The target is the F subunit of the vacuolar H+-transporting two-sector ATPase from Methanomicrobiales.

Target sequence: MRIIAIGDRATTLLCRLAGIEDVIRCEDGDEAEEALREALGDNTIGIILILDRYQEEILPLLSDHGRSDAVYPAVIAIPGPGGPFGGEDAVTAAIRRVAGKGMPG

Starting minibinder sequence: PSVEEFRRLAEIVHKGEKGSPDVEEAIRRLLEAAEMADNMSAEEIRKRIQAGFEALGMPSEERDKKLEKISKEDLVGVVKTFVYIMAQ

This is the structural model for those sequences.
């Protein structure tokens, strides 16, 4: 199963440096929502890393995915170069519903 | 922190028990390093990114060559992101 990273310039660059070949660099949250929607429908993907600051655009998809009976992919929110996104408790909660303990640690 | 100290701090966070005093202090010092990244040269940042991956057991000559082609602005973003992910 594949890992895909959806994020900004710095986040995707770091992911490629870490050996993740499937990265999607987005210019804004609308592009990230589109990329997330496509990735959620691709059953070859086991893990999705996504930049947490896209919260407003992606939260509905994360909520729908968390309530479905889909087993995977696991969606993990990651911080970007500006640090953890402030109001991201809702994104973390949606990811927890999908992946159980989706928070690092 | 020096390159060697950055590597040690990253190793402590990677191998240590989350929440322990040693890990929490290492995270704090790494976060300080991330705040200083704008004031570092590209070479100083590249070495710390390399040290971070070495601390995770992931050394790579291929990655090191790619790092040489990356602008300072991007290297700042990369090292900050690396540290923030470790701090999670």
């Amino acid at each position: 199963m594949r890992i895909i990273a959806i994020g900004d310039r710095a986040t995707t660059l770091l992911c490629r440096l870490a050996g993740i070949e499937d990265v999607i660099r987005c210019e804004d949250g609308d592009e990230a929502e589109e990329a997330l929607r496509e990735a959620l429908g691709d059953n070859t993907i086991g893990i999705i890393l996504i930049l947490d600051r896209y919260q407003e655009e992606i939260l509905p998809l994360l909520s729908d995915h968390g309530r479905s009976d889909a087993v995977y992919p696991a969606v993990i929110a990651i911080p970007g170069p500006g640090g953890p996104f402030g109001g991201e408790d809702a994104v973390t909660a949606a990811i927890r519903r999908v992946a159980g303990k989706g928070m690092p640690g | 922190p020096s390159v060697e100290e950055f590597r040690r701090l990253a190793e402590i966070v990677h191998k240590g028990e989350k929440g322990s005093p040693d890990v929490e202090e290492a995270i704090r010092r790494l976060l300080e390093a991330a705040e200083m990244a704008d004031n570092m040269s590209a070479e100083e940042i590249r070495k710390r990114i390399q040290a971070g991956f070495e601390a995770l057991g992931m050394p790579s000559e291929e990655r090191d060559k790619k790092l040489e082609k990356i602008s300072k602005e991007d290297l700042v973003g990369v090292v900050k992101t690396f540290v923030y992910i470790m701090a999670q």

All structures and binding outcomes here are model predictions, and experiments might show something different.

F53V makes the starting design a much poorer predicted binder. Phe53, in binder helix 3, lies against the target's Leu14, Leu17 and Ala18. Valine is also hydrophobic but probably too short to cover this patch, and the mutant cannot be placed reliably on the target. The starting design remains the current lead.

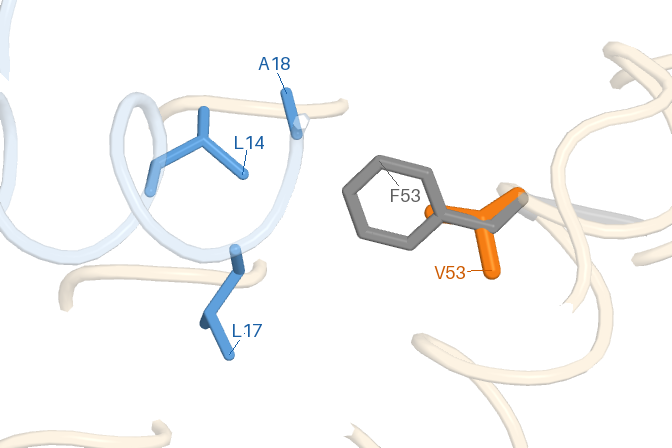
F53V on the starting pose, with the old side chain in gray, the new one in orange and target Leu14, Leu17 and Ala18 in blue. In every panel, a dashed line is a polar contact in that particular model; the text goes by what most predictions agree on, which may be fewer bonds.

With T81V, the design is a far poorer predicted binder. Thr81, in binder helix 5, touches target Leu14 and Gly80, whereas the valine mutant has no dependable binding position. The two side chains are nearly the same size, with a methyl replacing a hydroxyl, so the loss of polarity may be what matters. Thr81 stays.

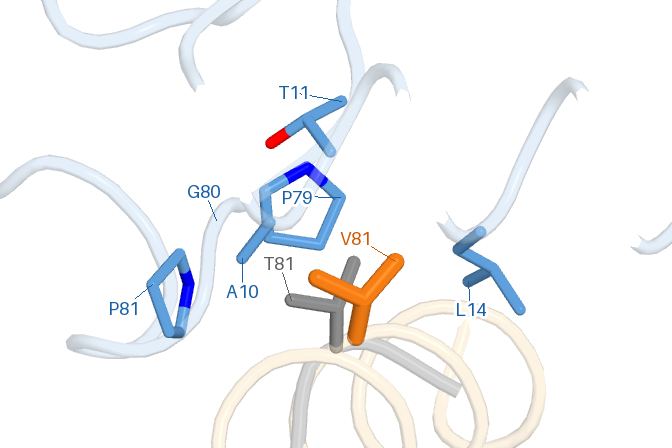
T81V on the starting pose, near target Thr11, Leu14, Pro79 and Gly80.

R63L+L67I gives a better predicted binder and becomes the current lead. Both positions are in binder helix 4, facing target Leu17. Leu63 keeps the contact Arg63 had with that residue but gives up the hydrogen bond to its backbone. Ile67 only grazes Leu17, where Leu67 rested against it, and the binder's Lys66 now reaches it too. A nonpolar residue at 63 may suit this hydrophobic spot better than a charged one, although neither mutation can be credited alone.

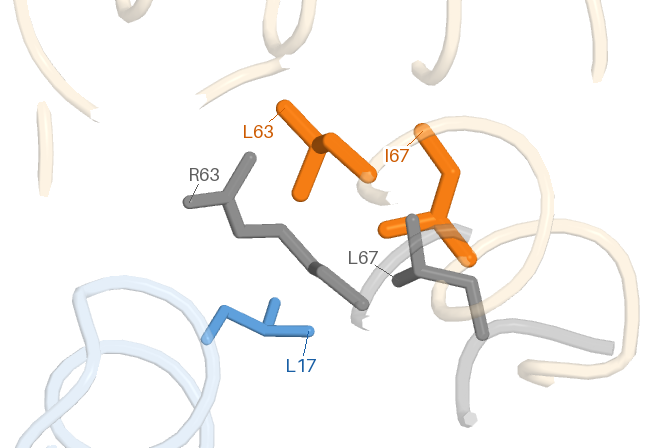
R63L+L67I beside target Leu17.

The Y84F mutant is a much poorer predicted binder than the current lead and is dropped. Tyr84, in binder helix 5, lies along the target loop at Pro79, Pro81 and Gly83. With Phe84 the binder shifts, and the ring meets target Pro79 and Ala90. The binder's Lys66, Lys80 and Thr81 also lose their contacts with target Leu17, Pro81 and Gly80, respectively. The tyrosine hydroxyl may help set the binder's position, though no specific hydrogen bond accounts for this.

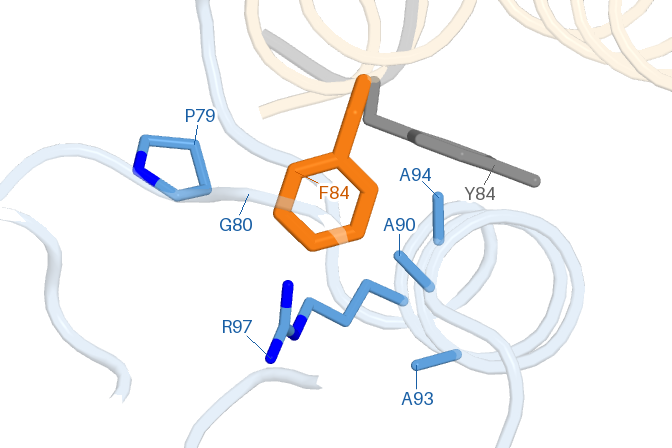
Y84F with the earlier binder laid onto the mutant's pose, near target Pro79, Gly80, Ala90 and Ala93.

K66T+I70V yields a far poorer predicted binder. In the current lead, Lys66 of helix 4 touches target Leu17, and Ile70 in the following loop covers target Leu13 and Leu17. No convincing complex emerges for the mutant. Both replacements are shorter and may leave these leucines less well covered, but their effects cannot be separated. Neither is kept.

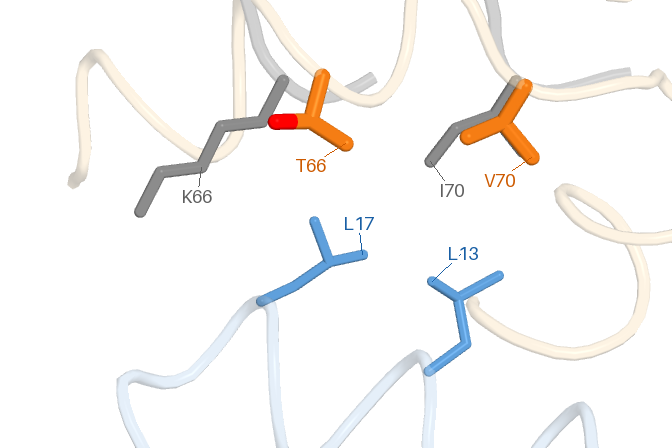
K66T+I70V on the current lead's pose, beside target Leu13 and Leu17.

K80S produces a much poorer predicted binder, so Lys80 is retained. This residue of binder helix 5 leans on target Pro81, and with serine the binder's placement becomes uncertain. Lysine has a long hydrocarbon stretch beneath its charge, which plausibly gives the proline ring a surface that serine cannot supply.

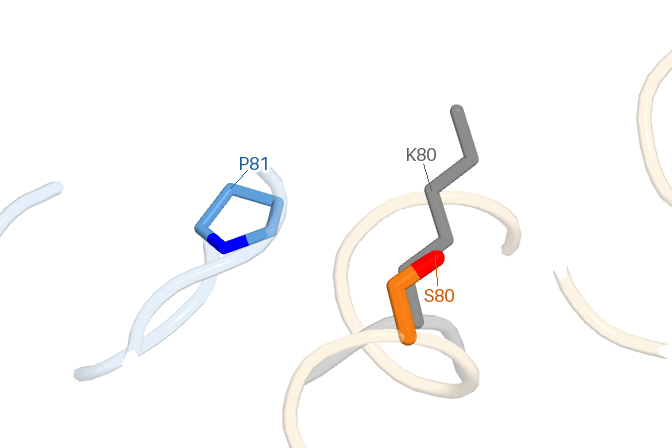
K80S on the current lead's pose, next to target Pro81.

The double mutant D38E+K66L is a far poorer predicted binder and is set aside. Asp38, in binder helix 2, has no consistent contact with the target, while binder Lys66 touches target Leu17. Leucine would seem a reasonable partner for another leucine, yet the mutant has no reliable bound arrangement. The contacts do not explain this result.

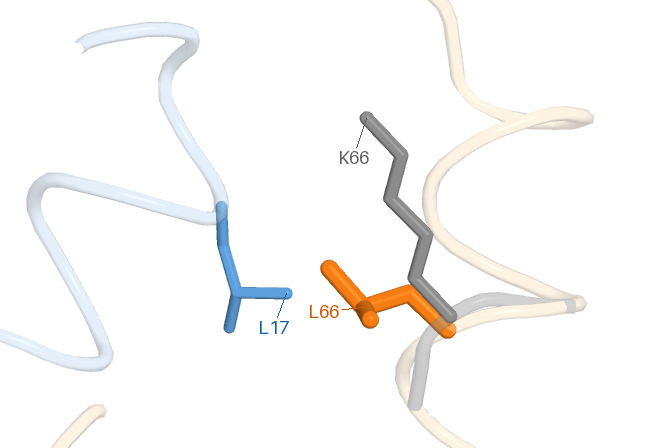
K66L on the current lead's pose, next to target Leu17.

K66A+Y84V turns the current lead into a much poorer predicted binder. Alanine removes most of the binder side chain that reaches target Leu17, and valine replaces the ring lying along target Pro79, Pro81 and Gly83. The mutant cannot be positioned with confidence. Lost contact area at either site could be responsible, and both mutations are discarded.

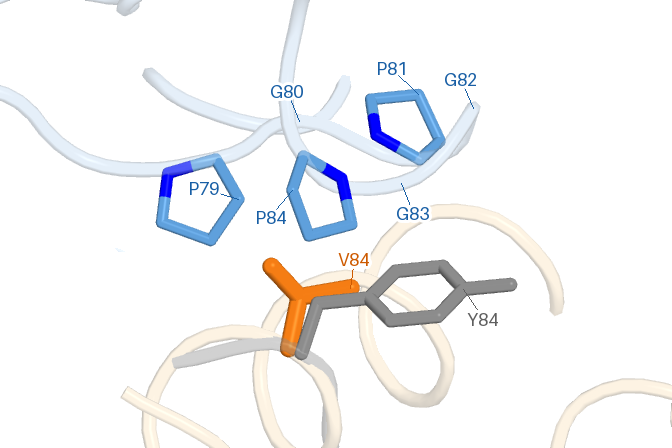
Y84V on the current lead's pose, along the target loop from Pro79 to Pro84.

With I67V+Y84E, the result is a far poorer predicted binder, and the current lead stands. Binder Ile67 only brushes target Leu17, whereas binder Tyr84 lies broadly against the target's proline- and glycine-rich loop. No dependable complex is modelled for the mutant. A charged glutamate seems a poor substitute for a ring on that surface, although shortening residue 67 may also contribute.

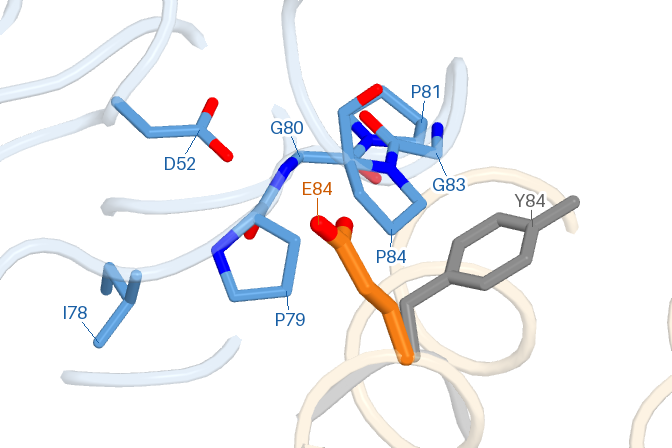
Y84E on the current lead's pose, near target Asp52, Pro79, Pro81 and Gly83.

G77V+T81V is a poorer predicted binder than the current lead. In binder helix 5, Gly77 lightly touches target Ala10 and Pro81, and Thr81 meets target Leu14 and Gly80. The mutant sits differently, with Val77 against target Ile3 and Ile20, and Val81 against target Cys15, Ala18 and Leu49. The added bulk and hydrophobicity may steer the helix toward another nonpolar surface. The pair is not carried forward.

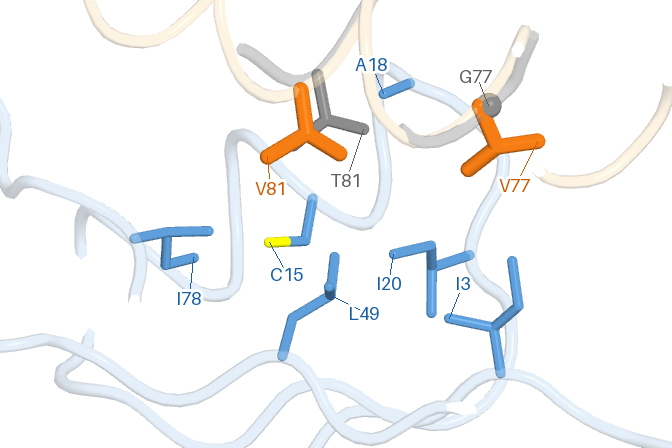
G77V+T81V with the earlier binder laid onto the mutant's pose, near target Ile3, Cys15, Ala18, Ile20 and Leu49.

V78M results in a much poorer predicted binder. Val78, in binder helix 5, nestles against target Leu13 and Leu14, and the methionine mutant has no well-defined position on the target. Both residues are nonpolar, so shape is the likelier issue: a long, flexible chain may not fit where a compact, branched one does. Val78 stays.

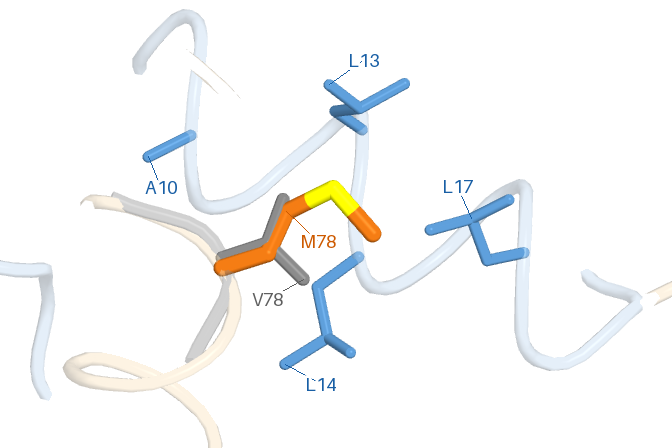
V78M on the current lead's pose, facing target Ala10, Leu13, Leu14 and Leu17.

The L63R+T81S mutant is a far poorer predicted binder and is not kept. It restores the binder's original arginine beside target Leu17 and removes a methyl group from the residue touching target Leu14 and Gly80. Its placement is unreliable. Reduced nonpolar contact at either site is a possible cause, but serine is not tested alone.

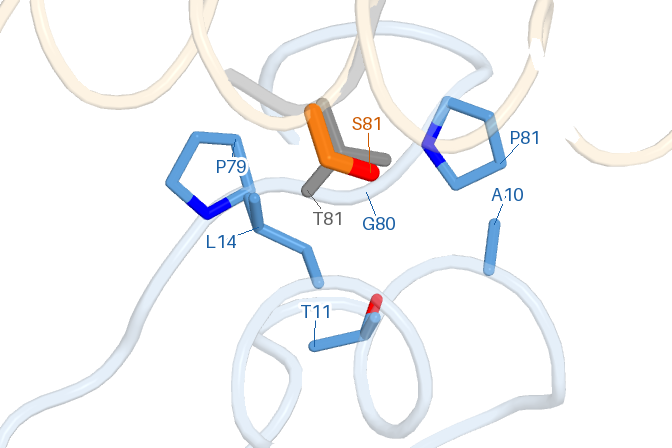
T81S on the current lead's pose, near target Thr11, Leu14, Pro79 and Gly80.

D74A+I85L makes a much poorer predicted binder, leaving the current lead unchanged. In binder helix 5, Asp74 forms a salt bridge with target Arg9 and touches target Leu13, while Ile85 rests on target Pro79. The mutant gives no trustworthy complex. Alanine cannot form the salt bridge, and leucine branches differently from isoleucine, so either mutation could account for the loss.

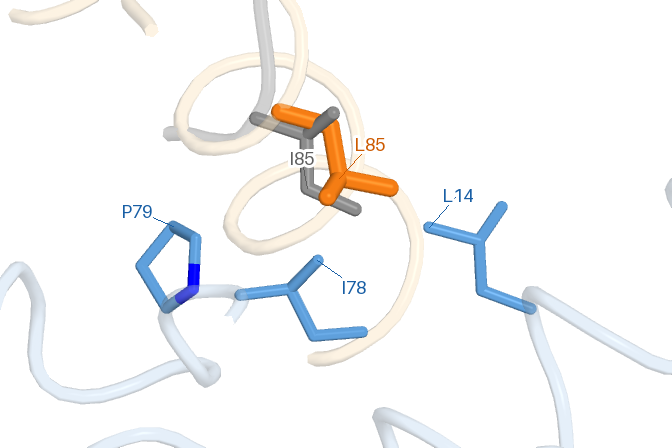
I85L on the current lead's pose, near target Leu14, Ile78 and Pro79.

With I67W, the design becomes a far poorer predicted binder. Ile67 of binder helix 4 has only marginal contact with target Leu17, and a larger residue might be expected to close the gap. Instead, the binding position becomes uncertain. The bulky indole may crowd the interface or the binder's own helices, and Ile67 is retained.

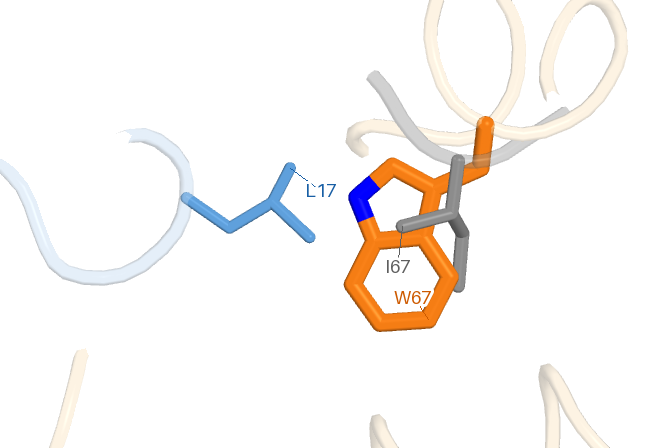
I67W on the current lead's pose, beside target Leu17.

F53E gives a much poorer predicted binder and is dropped. The binder ring that covers target Leu14, Leu17 and Ala18 gives way to a carboxylate, which is costly to bury among nonpolar groups, and no reliable complex is found. Taken with F53V, this suggests that the position needs both size and hydrophobicity.

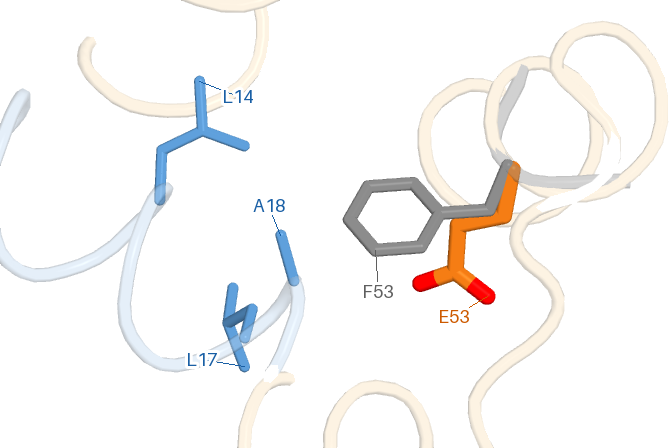
F53E on the current lead's pose, facing target Leu14, Leu17 and Ala18.

The T81Q mutant is a better predicted binder and takes over as the current lead. Like threonine, Gln81 in binder helix 5 touches target Leu14 and Gly80, but it also reaches target Thr11 and Pro81. It forms hydrogen bonds with the side chain and backbone of target Thr11 and the backbone of target Pro79. Elsewhere, binder Tyr84 gains contact with target Gly82, and binder Lys66 leaves target Leu17. Glutamine's length and amide group probably explain the gain, letting it bridge polar groups on the target's helix and loop.

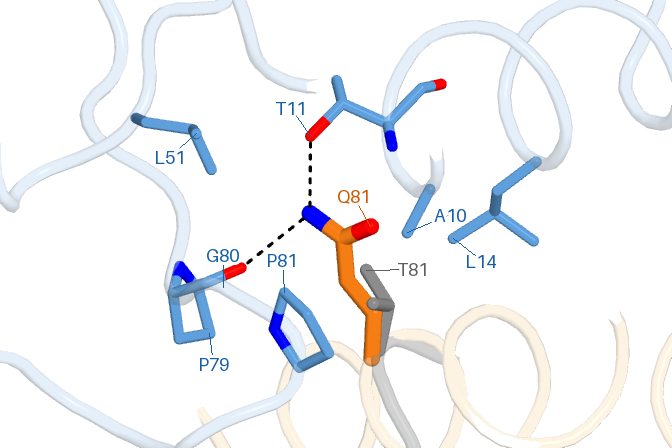
T81Q among target Thr11, Leu14, Pro79, Gly80 and Pro81.

M58F+K80F is a far poorer predicted binder than the current lead. Met58, in a binder loop, touches target Ala18, and binder Lys80 lies against target Pro81. Aromatic rings often pair well with proline, but this mutant cannot be placed convincingly. One or both rigid rings may fit badly where flexible chains sat before. Neither mutation is kept.

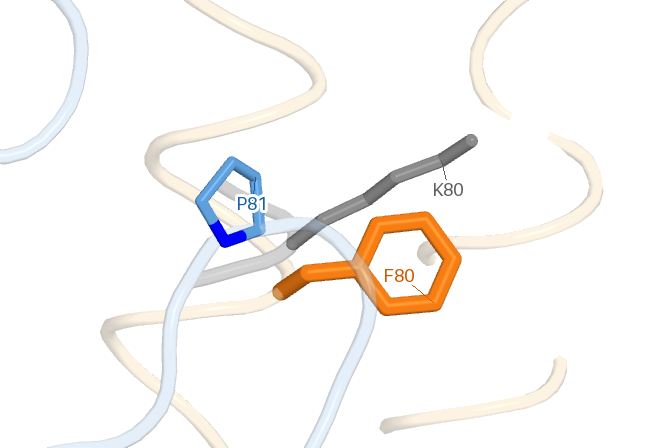
K80F on the current lead's pose, next to target Pro81.

The best design overall carries R63L+L67I+T81Q. It is a much better predicted binder than the starting design, and its interface is modelled with confidence.

Final sequence: PSVEEFRRLAEIVHKGEKGSPDVEEAIRRLLEAAEMADNMSAEEIRKRIQAGFEALGMPSEELDKKIEKISKEDLVGVVKQFVYIMAQ

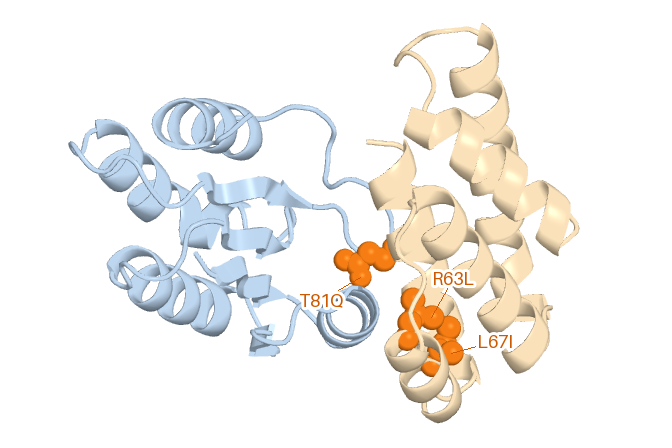
The whole final complex, with the target in pale blue, the binder in pale orange and the side chains that differ from the start as orange spheres.

The predictions favor a binder that covers the target's hydrophobic helix face, made of Leu13, Leu14, Leu17 and Ala18, with closely fitted nonpolar side chains. On the binder, these are the aromatic Phe53 and compact Val78, supported by Met58, Ile70, Phe82 and the jointly introduced Leu63 and Ile67. Charged residues find partners at the edge of this patch. Binder Asp74 pairs with target Arg9, and in the final model binder Lys66 forms a salt bridge with target Glu21 and a hydrogen bond to the backbone of target Arg16.

Along the target loop from Pro79 to Pro84, the predictions favor tyrosine at binder position 84, hydroxyl included, and the long chain of Lys80, with binder Ile85 and Gln88 adding contact at target Pro79. Between the target's helix and loop, binder position 81 does best with glutamine, which can hydrogen bond to both.

The changes to avoid in the binder, by these predictions, are a small or charged residue at 53, methionine at 78, tryptophan at 67, serine at 80, valine at 81 and phenylalanine at 84. Extra bulk or hydrophobicity alone does not appear to help unless it matches the shape and polarity of the target surface opposite.